Substitutions in a minibinder against a cyclic nucleotide-binding domain protein

A methionine lies at the centre of the binding site on this target, a cyclic nucleotide-binding domain-containing protein from Sphingobacteriaceae. Its flexible, nonpolar side chain projects from a helix toward a helical minibinder of 65 residues.

Target sequence: MNNLAAALHAFSPLNAQAIEDLGKSSMSRQFAKGEVISEAGRICRHLYFLQQGLVKLYFDNGDKEFVMRFFSEESIFTGLDSYISETSSTYSIMALEPATVHSISRSRMEQLCVQHHCIETAFRKFISMAAFNMMGRVSEMLEEEAAARYDSFIRAHAALMQRISLGDLAAYLGITQVSLSRIRGKR

Starting binder sequence: MSEVVRIVASVFSRIRRKAKRRSGRRRGDFGILLKELGRFVPVLVRFFPRERRVIRRLWRRFRRR

Modelled complex:
């Protein structure tokens, strides 16, 4: 599936008119490797779909970077807390590879949810899953040992290993690169 | 009860259990990550309105202080 409507359809079926209206409301943009798609400190006013490339969702507390999520092709993503609450985002989103990203504004998405119950149903399911995924990430970092987190990542995201830097993986796992090297060396 | 309430309670219980074991010295990280966890409570409250009072109660009980 290679557009926002198809990704939402996977959460809950959309009718043909809803699919058409989502397509007409989406815009495409290219991002270079390292380019910021959504910047911390601003309100995130768009929902994004990743057609091609890889992005990270991350924040920096002045001392240390935390990578909360990686998103690959066919993912829907946004600064979820900021998008929903309409307050400044804690998170930045950055392209890790050249990326093709489709976007729809929050206001247009709300109009479509009013116009199409099937879009509203799919969107509610997506938002619920996204919130649970973020809570799960926090839970994972607080409750699991670093080696277990690494093993879980490899099992779930083996294909990403060839696409992300060791620095970003270490920030995702909540450990230093030295610690990551030692965990990997014990294979 | 509701599926969302069970999931939220399960997540909070697992985190508390790990925090009680106190392995690793990530106290600074713990506070940072708890703050991030709290950012998603309003999202759940908005999208699960029937359960909002229970979700808020679980969050208050989970937070120390």
């Amino acid at each position: 599936m290679n557009n926002l409507a198809a990704a939402l359809h996977a959460f809950s079926p959309l009718n043909a008119q809803a699919i058409e209206d989502l397509g007409k409301s989406s815009m495409s943009r290219q991002f270079a490797k390292g380019e910021v798609i959504s910047e911390a400190g601003r309100i995130c006013r768009h929902l994004y779909f990743l057609q091609q490339g890889l992005v990270k969702l991350y924040f920096d507390n002045g001392d240390k970077e935390f990578v909360m999520r990686f998103f690959s092709e066919e993912s829907i993503f946004t600064g979820l807390d900021s998008y929903i609450s309409e307050t400044s985002s804690t998170y930045s989103i950055m392209a890790l590879e050249p990326a093709t990203v489709h976007s729809i504004s929050r206001s247009r998405m709300e109009q479509l949810c009013v116009q199409h119950h099937c879009i509203e149903t799919a969107f509610r399911k997506f938002i619920s899953m996204a919130a649970f995924n973020m809570m799960g990430r926090v839970s994972e970092m607080l409750e699991e040992e670093a080696a277990a987190r690494y093993d879980s990542f490899i099992r779930a995201h083996a294909a990403l290993m060839q696409r992300i830097s060791l620095g970003d993986l270490a920030a995702y796992l909540g450990i230093t690169q030295v610690s990551l090297s030692r965990i990997r060396g014990k294979r | 009860m509701s599926e969302v309430v069970r999931i939220v309670a399960s997540v909070f219980s697992r985190i508390r259990r790990k925090a009680k074991r106190r392995s690793g010295r990530r106290r600074g990280d713990f506070g940072i990550l708890l703050k991030e966890l709290g950012r998603f409570v309003p999202v759940l409250v908005r999208f699960f309105p029937r359960e909002r009072r229970v979700i808020r109660r679980l969050w208050r009980r989970f937070r120390r202080r």

That methionine is the target's Met135. The binder's first helix runs past it, from target Phe132 to Glu143, while its third helix covers the same target helix and reaches target Phe59, Ile84 and Tyr91. All structures and outcomes here are computed, so they are plausible estimates and not measurements. Each step alters the best binder so far, called the incumbent.

In step 1, Leu33→Phe + Phe47→Asp ranks lower than the starting design. Both positions are on the third helix, where Leu33 rests against target Met141 and Leu142, and Phe47 against target Ile84, Phe123, Arg124 and Ile127. The variant cannot be placed reliably. Extra bulk at 33 or a charge in a largely nonpolar patch could be responsible.

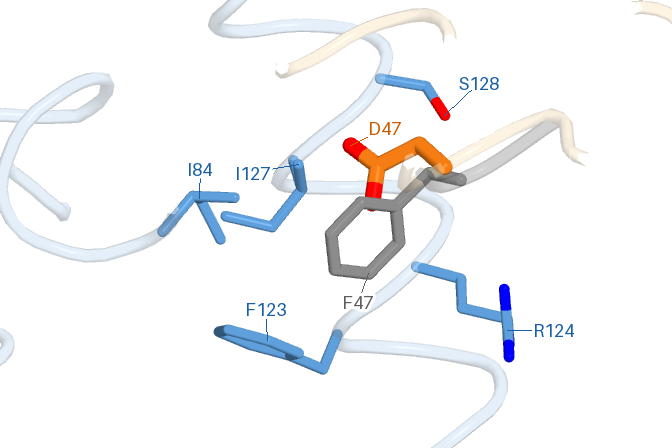
Phe47→Asp, overlaid on the earlier pose near target Ile84, Arg124 and Ile127, with the old side chain gray, the new one orange and target residues blue. The close-ups each come from a single predicted structure, whose polar contacts are dashed; the text counts only contacts that most of the models share.

With Phe12→Ser + Leu44→Pro in step 2, predicted affinity falls. Binder Phe12 and Leu44 approach target Met135 from different helices, and Leu44 also touches target Ala131 and Phe132. No dependable binding mode emerges. Serine gives up nonpolar surface and proline tends to break helices, so either may contribute.

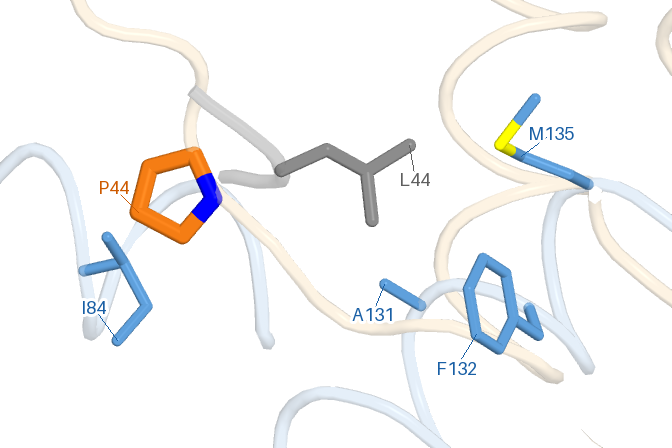
Leu44→Pro, overlaid on the earlier pose beside target Ala131, Phe132 and Met135.

Step 3, Lys18→Pro + Leu44→Tyr, is predicted to be harmful. Lys18 had touched target Glu143 from the first helix, and the variant's placement is uncertain. Proline may distort that helix, while tyrosine may fit poorly in the space leucine fills.

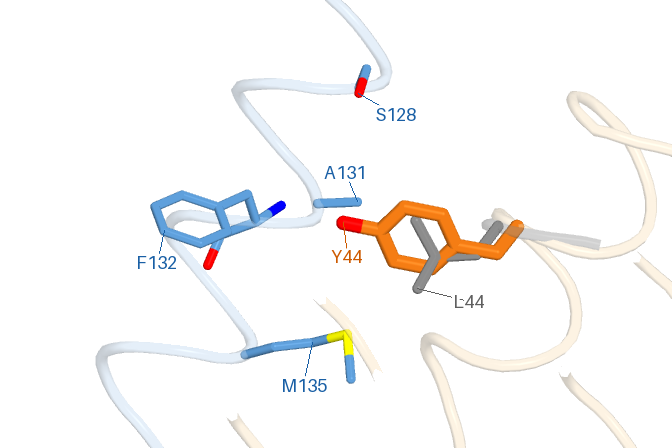
Leu44→Tyr with target Ser128, Ala131, Phe132 and Met135.

Step 4 introduces Glu36→His, and predicted affinity rises. The glutamate, on the third helix, lies against target Phe59 and hydrogen-bonds to target Tyr91. Histidine keeps both interactions and adds packing against target Thr90 and Tyr91. Its flat, polar ring probably suits these aromatic neighbours better than a carboxylate does. This variant becomes the incumbent.

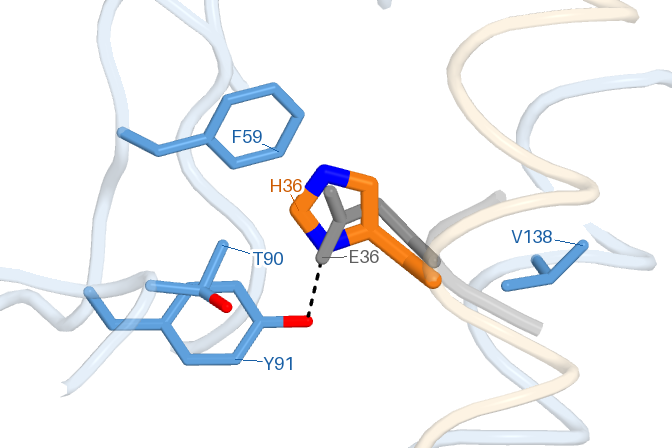
Glu36→His with target Phe59, Thr90 and Tyr91.

Leu37→Ser + Arg46→Ile, in step 5, ranks far lower. In the incumbent, Leu37 covers target Met135 and Val138, and Arg46 hydrogen-bonds to the backbone of target Ile84, although it sits near the like-charged target Arg106. The variant has no convincing pose. Losing central nonpolar packing, the hydrogen bond or both presumably outweighs any relief of repulsion.

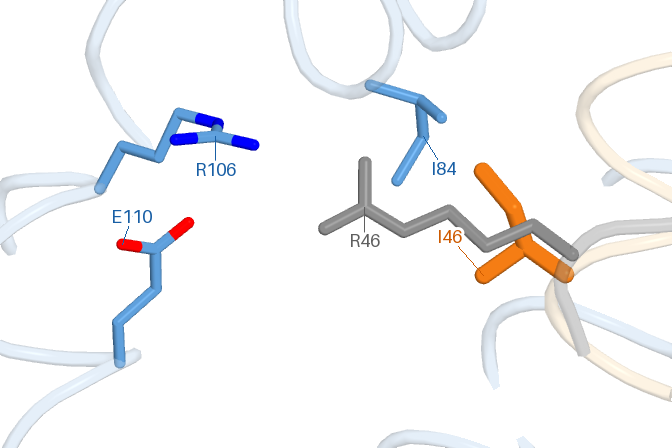
Arg46→Ile, overlaid on the earlier pose near target Ile84, Arg106 and Glu110.

For Leu44→Met + Phe47→Tyr in step 6, predicted affinity is lower. Met44 still reaches target Ala131 and Met135 but loses Phe132. Tyr47 loses target Phe123, and its backbone hydrogen bond moves from target Arg124 to Ser128. Each position thus gives up an aromatic partner, and either loss could matter.

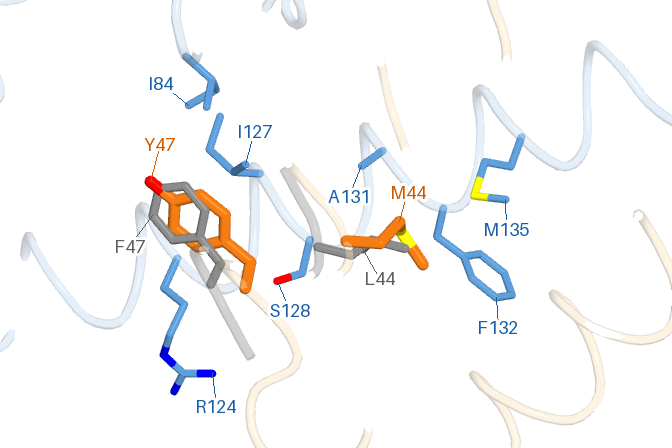
Leu44→Met + Phe47→Tyr with target Ile84, Arg124, Ser128, Phe132 and Met135.

In step 7, Leu44→Phe alone is predicted to be damaging. The ring meets the same target residues as leucine, namely Ala131, Phe132 and Met135, while binder Val8 loses touch with Met135. The larger side chain may disturb the surrounding fit, though the contacts offer little further explanation.

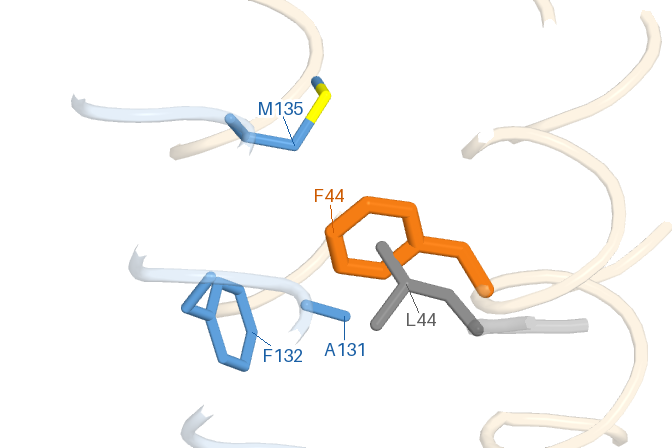
Leu44→Phe with target Ala131, Phe132 and Met135.

Step 8, Lys18→Thr + Phe47→Ile, leaves predicted affinity about the same. Thr18 keeps target Leu142 but loses the salt bridge to target Glu143 and the hydrogen bond to the backbone of target Ser139. Ile47 retains only target Ile84 and Ile127, and some contacts elsewhere lapse. In possible compensation, binder Arg14 engages Ser139 and Glu143, and binder Arg21 pairs with target Glu144. The incumbent stays.

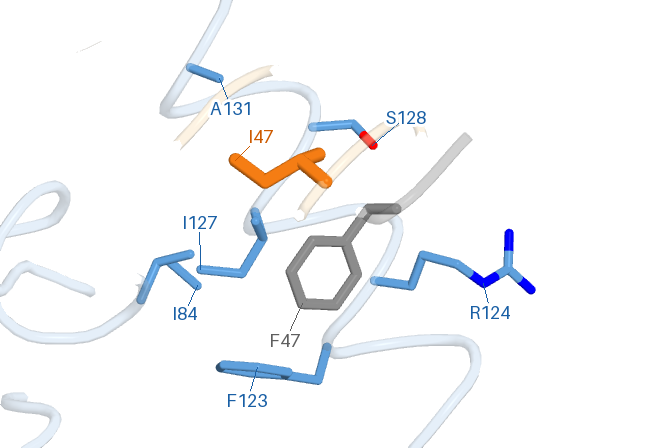
Phe47→Ile with target Ile84, Phe123, Arg124 and Ile127.

Leu44→Tyr on its own, in step 9, ranks lower. Leucine's packing against target Ala131, Phe132 and Met135 gives way to an uncertain pose. Tyrosine is therefore unfavourable even without the proline of step 3, and together with step 7 this suggests that the space accommodates aromatic rings poorly.

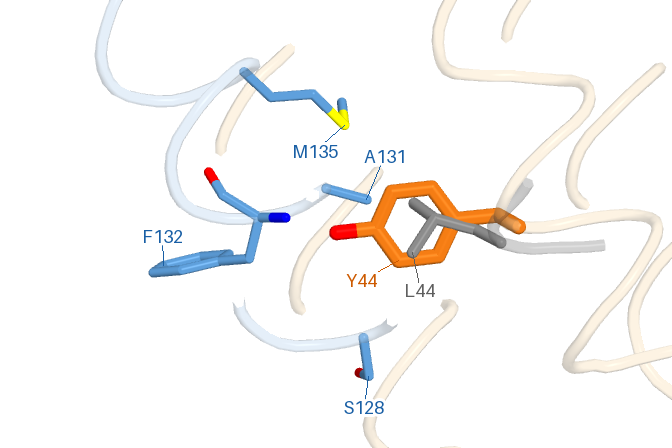
Leu44→Tyr beside target Ser128, Ala131, Phe132 and Met135.

Step 10 makes the substitution Leu33→His, and predicted affinity falls. Leucine had faced the nonpolar target residues Met141 and Leu142, whereas the variant cannot be positioned with confidence. Histidine is more polar and, like the phenylalanine of step 1, a rigid ring, so both shape and polarity may count here.

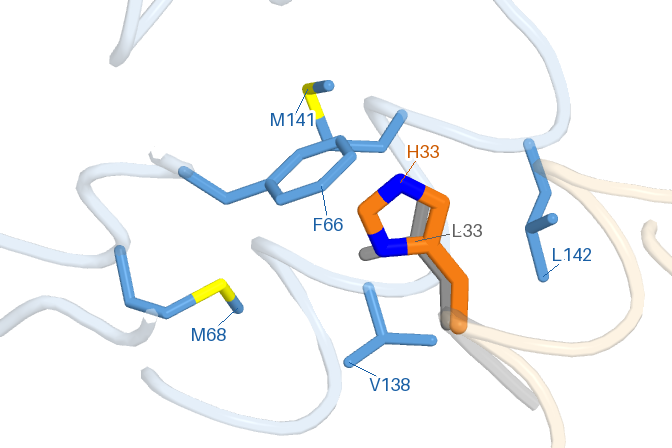
Leu33→His with target Phe66, Val138, Met141 and Leu142.

With Phe48→His in step 11, predicted affinity is much higher. In the loop after the third helix, phenylalanine simply leans on target Ser128, whereas histidine hydrogen-bonds to it. A polar partner for the serine hydroxyl plausibly helps, although it may not explain so large a gain. Binder Val8 and Lys18 lose packing against target Met135 and Glu143, respectively. His48 is carried forward.

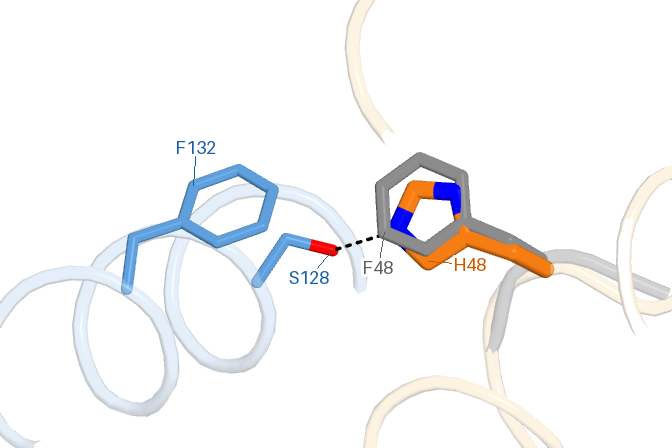
Phe48→His with target Ser128 and Phe132.

Step 12, Phe40→Trp, is predicted to be severely damaging. Phe40 reaches from the third helix in among target Leu80, Tyr91 and Met134, and with tryptophan no trustworthy complex is found. The likeliest reading is that the indole is too large for a space that accepts a phenyl ring.

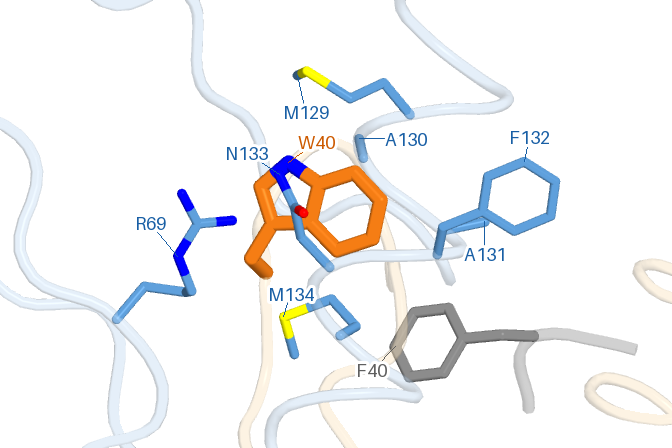
Phe40→Trp, overlaid on the earlier pose near target Ala130, Ala131 and Met134.

In step 13, Val11→Ile + Arg39→Leu ranks higher. Ile11 touches target Met135 as valine did. Leu39 forfeits arginine's hydrogen bond to target Thr90, but stays against Asp81 and Thr90 and adds Tyr91. Nearby, binder Phe40 gains contact with target Asp81 and Met135. Fuller nonpolar packing may explain the gain, which cannot be assigned to either substitution alone. Both enter the incumbent.

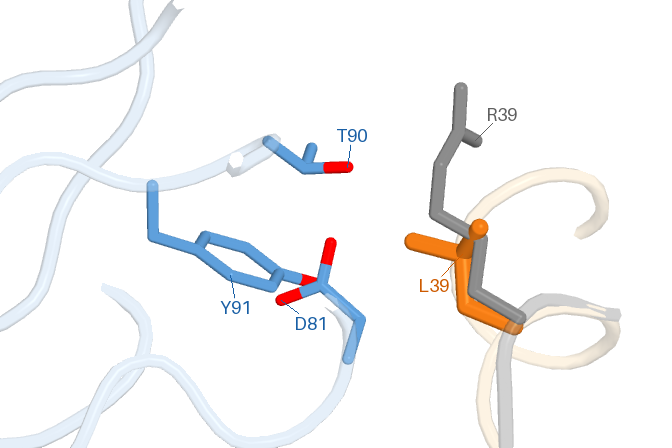
Arg39→Leu with target Asp81, Thr90 and Tyr91.

Gly24→Val + Phe47→Val, in step 14, is predicted to be advantageous. Gly24, on the second helix, had no lasting target contact, but valine reaches target Leu142 and Glu144. Binder Arg21 also gains a salt bridge to Glu144, and binder Ser23 a hydrogen bond. Val47 keeps packing against target Arg124 and Ile127 but loses Ile84, Phe123 and its backbone hydrogen bond. The new contacts around 24 may outweigh these losses, though neither substitution is tested separately. Both are kept.

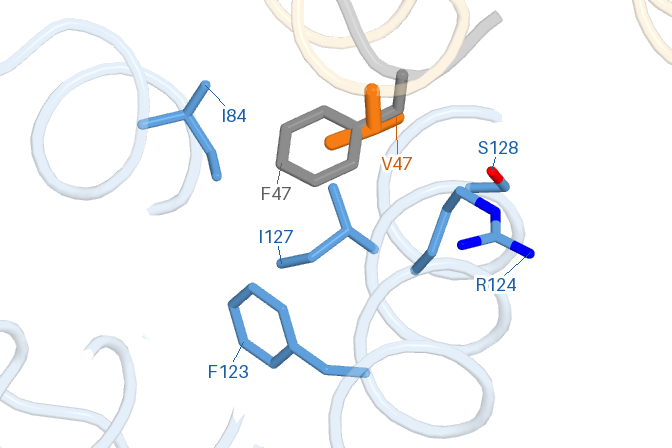
Phe47→Val with target Ile84, Phe123, Arg124 and Ile127.

Step 15, Ile7→Arg, is predicted to be harmless but brings no clear gain. Arginine lies against target Phe132 as isoleucine did, perhaps through its aliphatic stem. Binder Val8, Val43 and Val47 pick up contacts with target Phe132, Ala131 and Ser128, respectively, without evident benefit. The incumbent is retained.

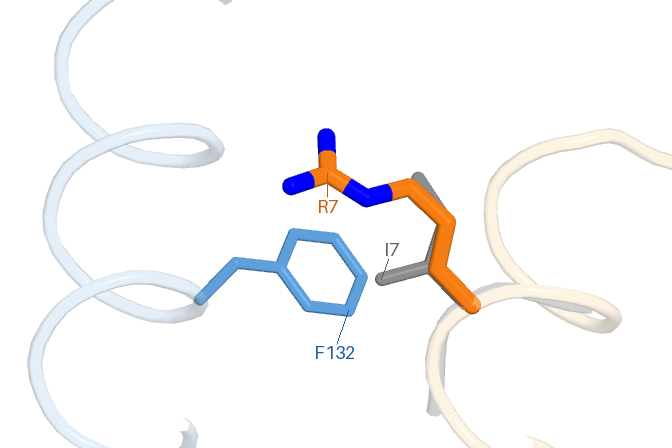
Ile7→Arg with target Phe132.

The best design overall carries Val11→Ile + Gly24→Val + Glu36→His + Arg39→Leu + Phe47→Val + Phe48→His. It ranks far higher than the start, and its interface is predicted with confidence.

Its sequence is: MSEVVRIVASIFSRIRRKAKRRSVRRRGDFGILLKHLGLFVPVLVRVHPRERRVIRRLWRRFRRR

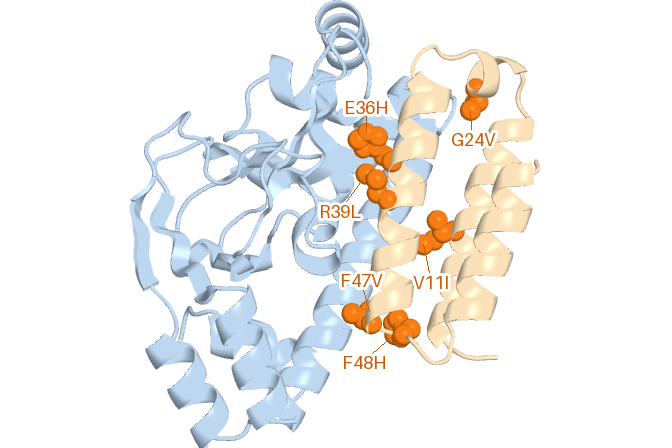
The whole final complex, with the target pale blue, the binder pale orange and side chains that differ from the start as orange spheres.

Against this target, the predictions favor a closely fitted nonpolar core. Binder Ile11, Phe12, Leu37, Phe40 and Leu44 surround target Met135, while binder Leu33 covers target Met141 and Leu142. Beside that core they favor hydrogen-bonding histidines, at binder position 36 for target Tyr91 and especially at 48 for target Ser128. On the evidence of paired substitutions only, they also favor isoleucine at 11, leucine at 39 against target Tyr91, and valine at 24 against target Leu142 and Glu144. Position 47 appears to accept smaller aliphatic side chains, and position 7 tolerates arginine. The predictions argue against phenylalanine or tyrosine at 44, tryptophan at 40 and histidine at 33. Less certainly, because each came with another change, they disfavor prolines in the contacting helices, serine at 12 or 37, and aspartate at 47.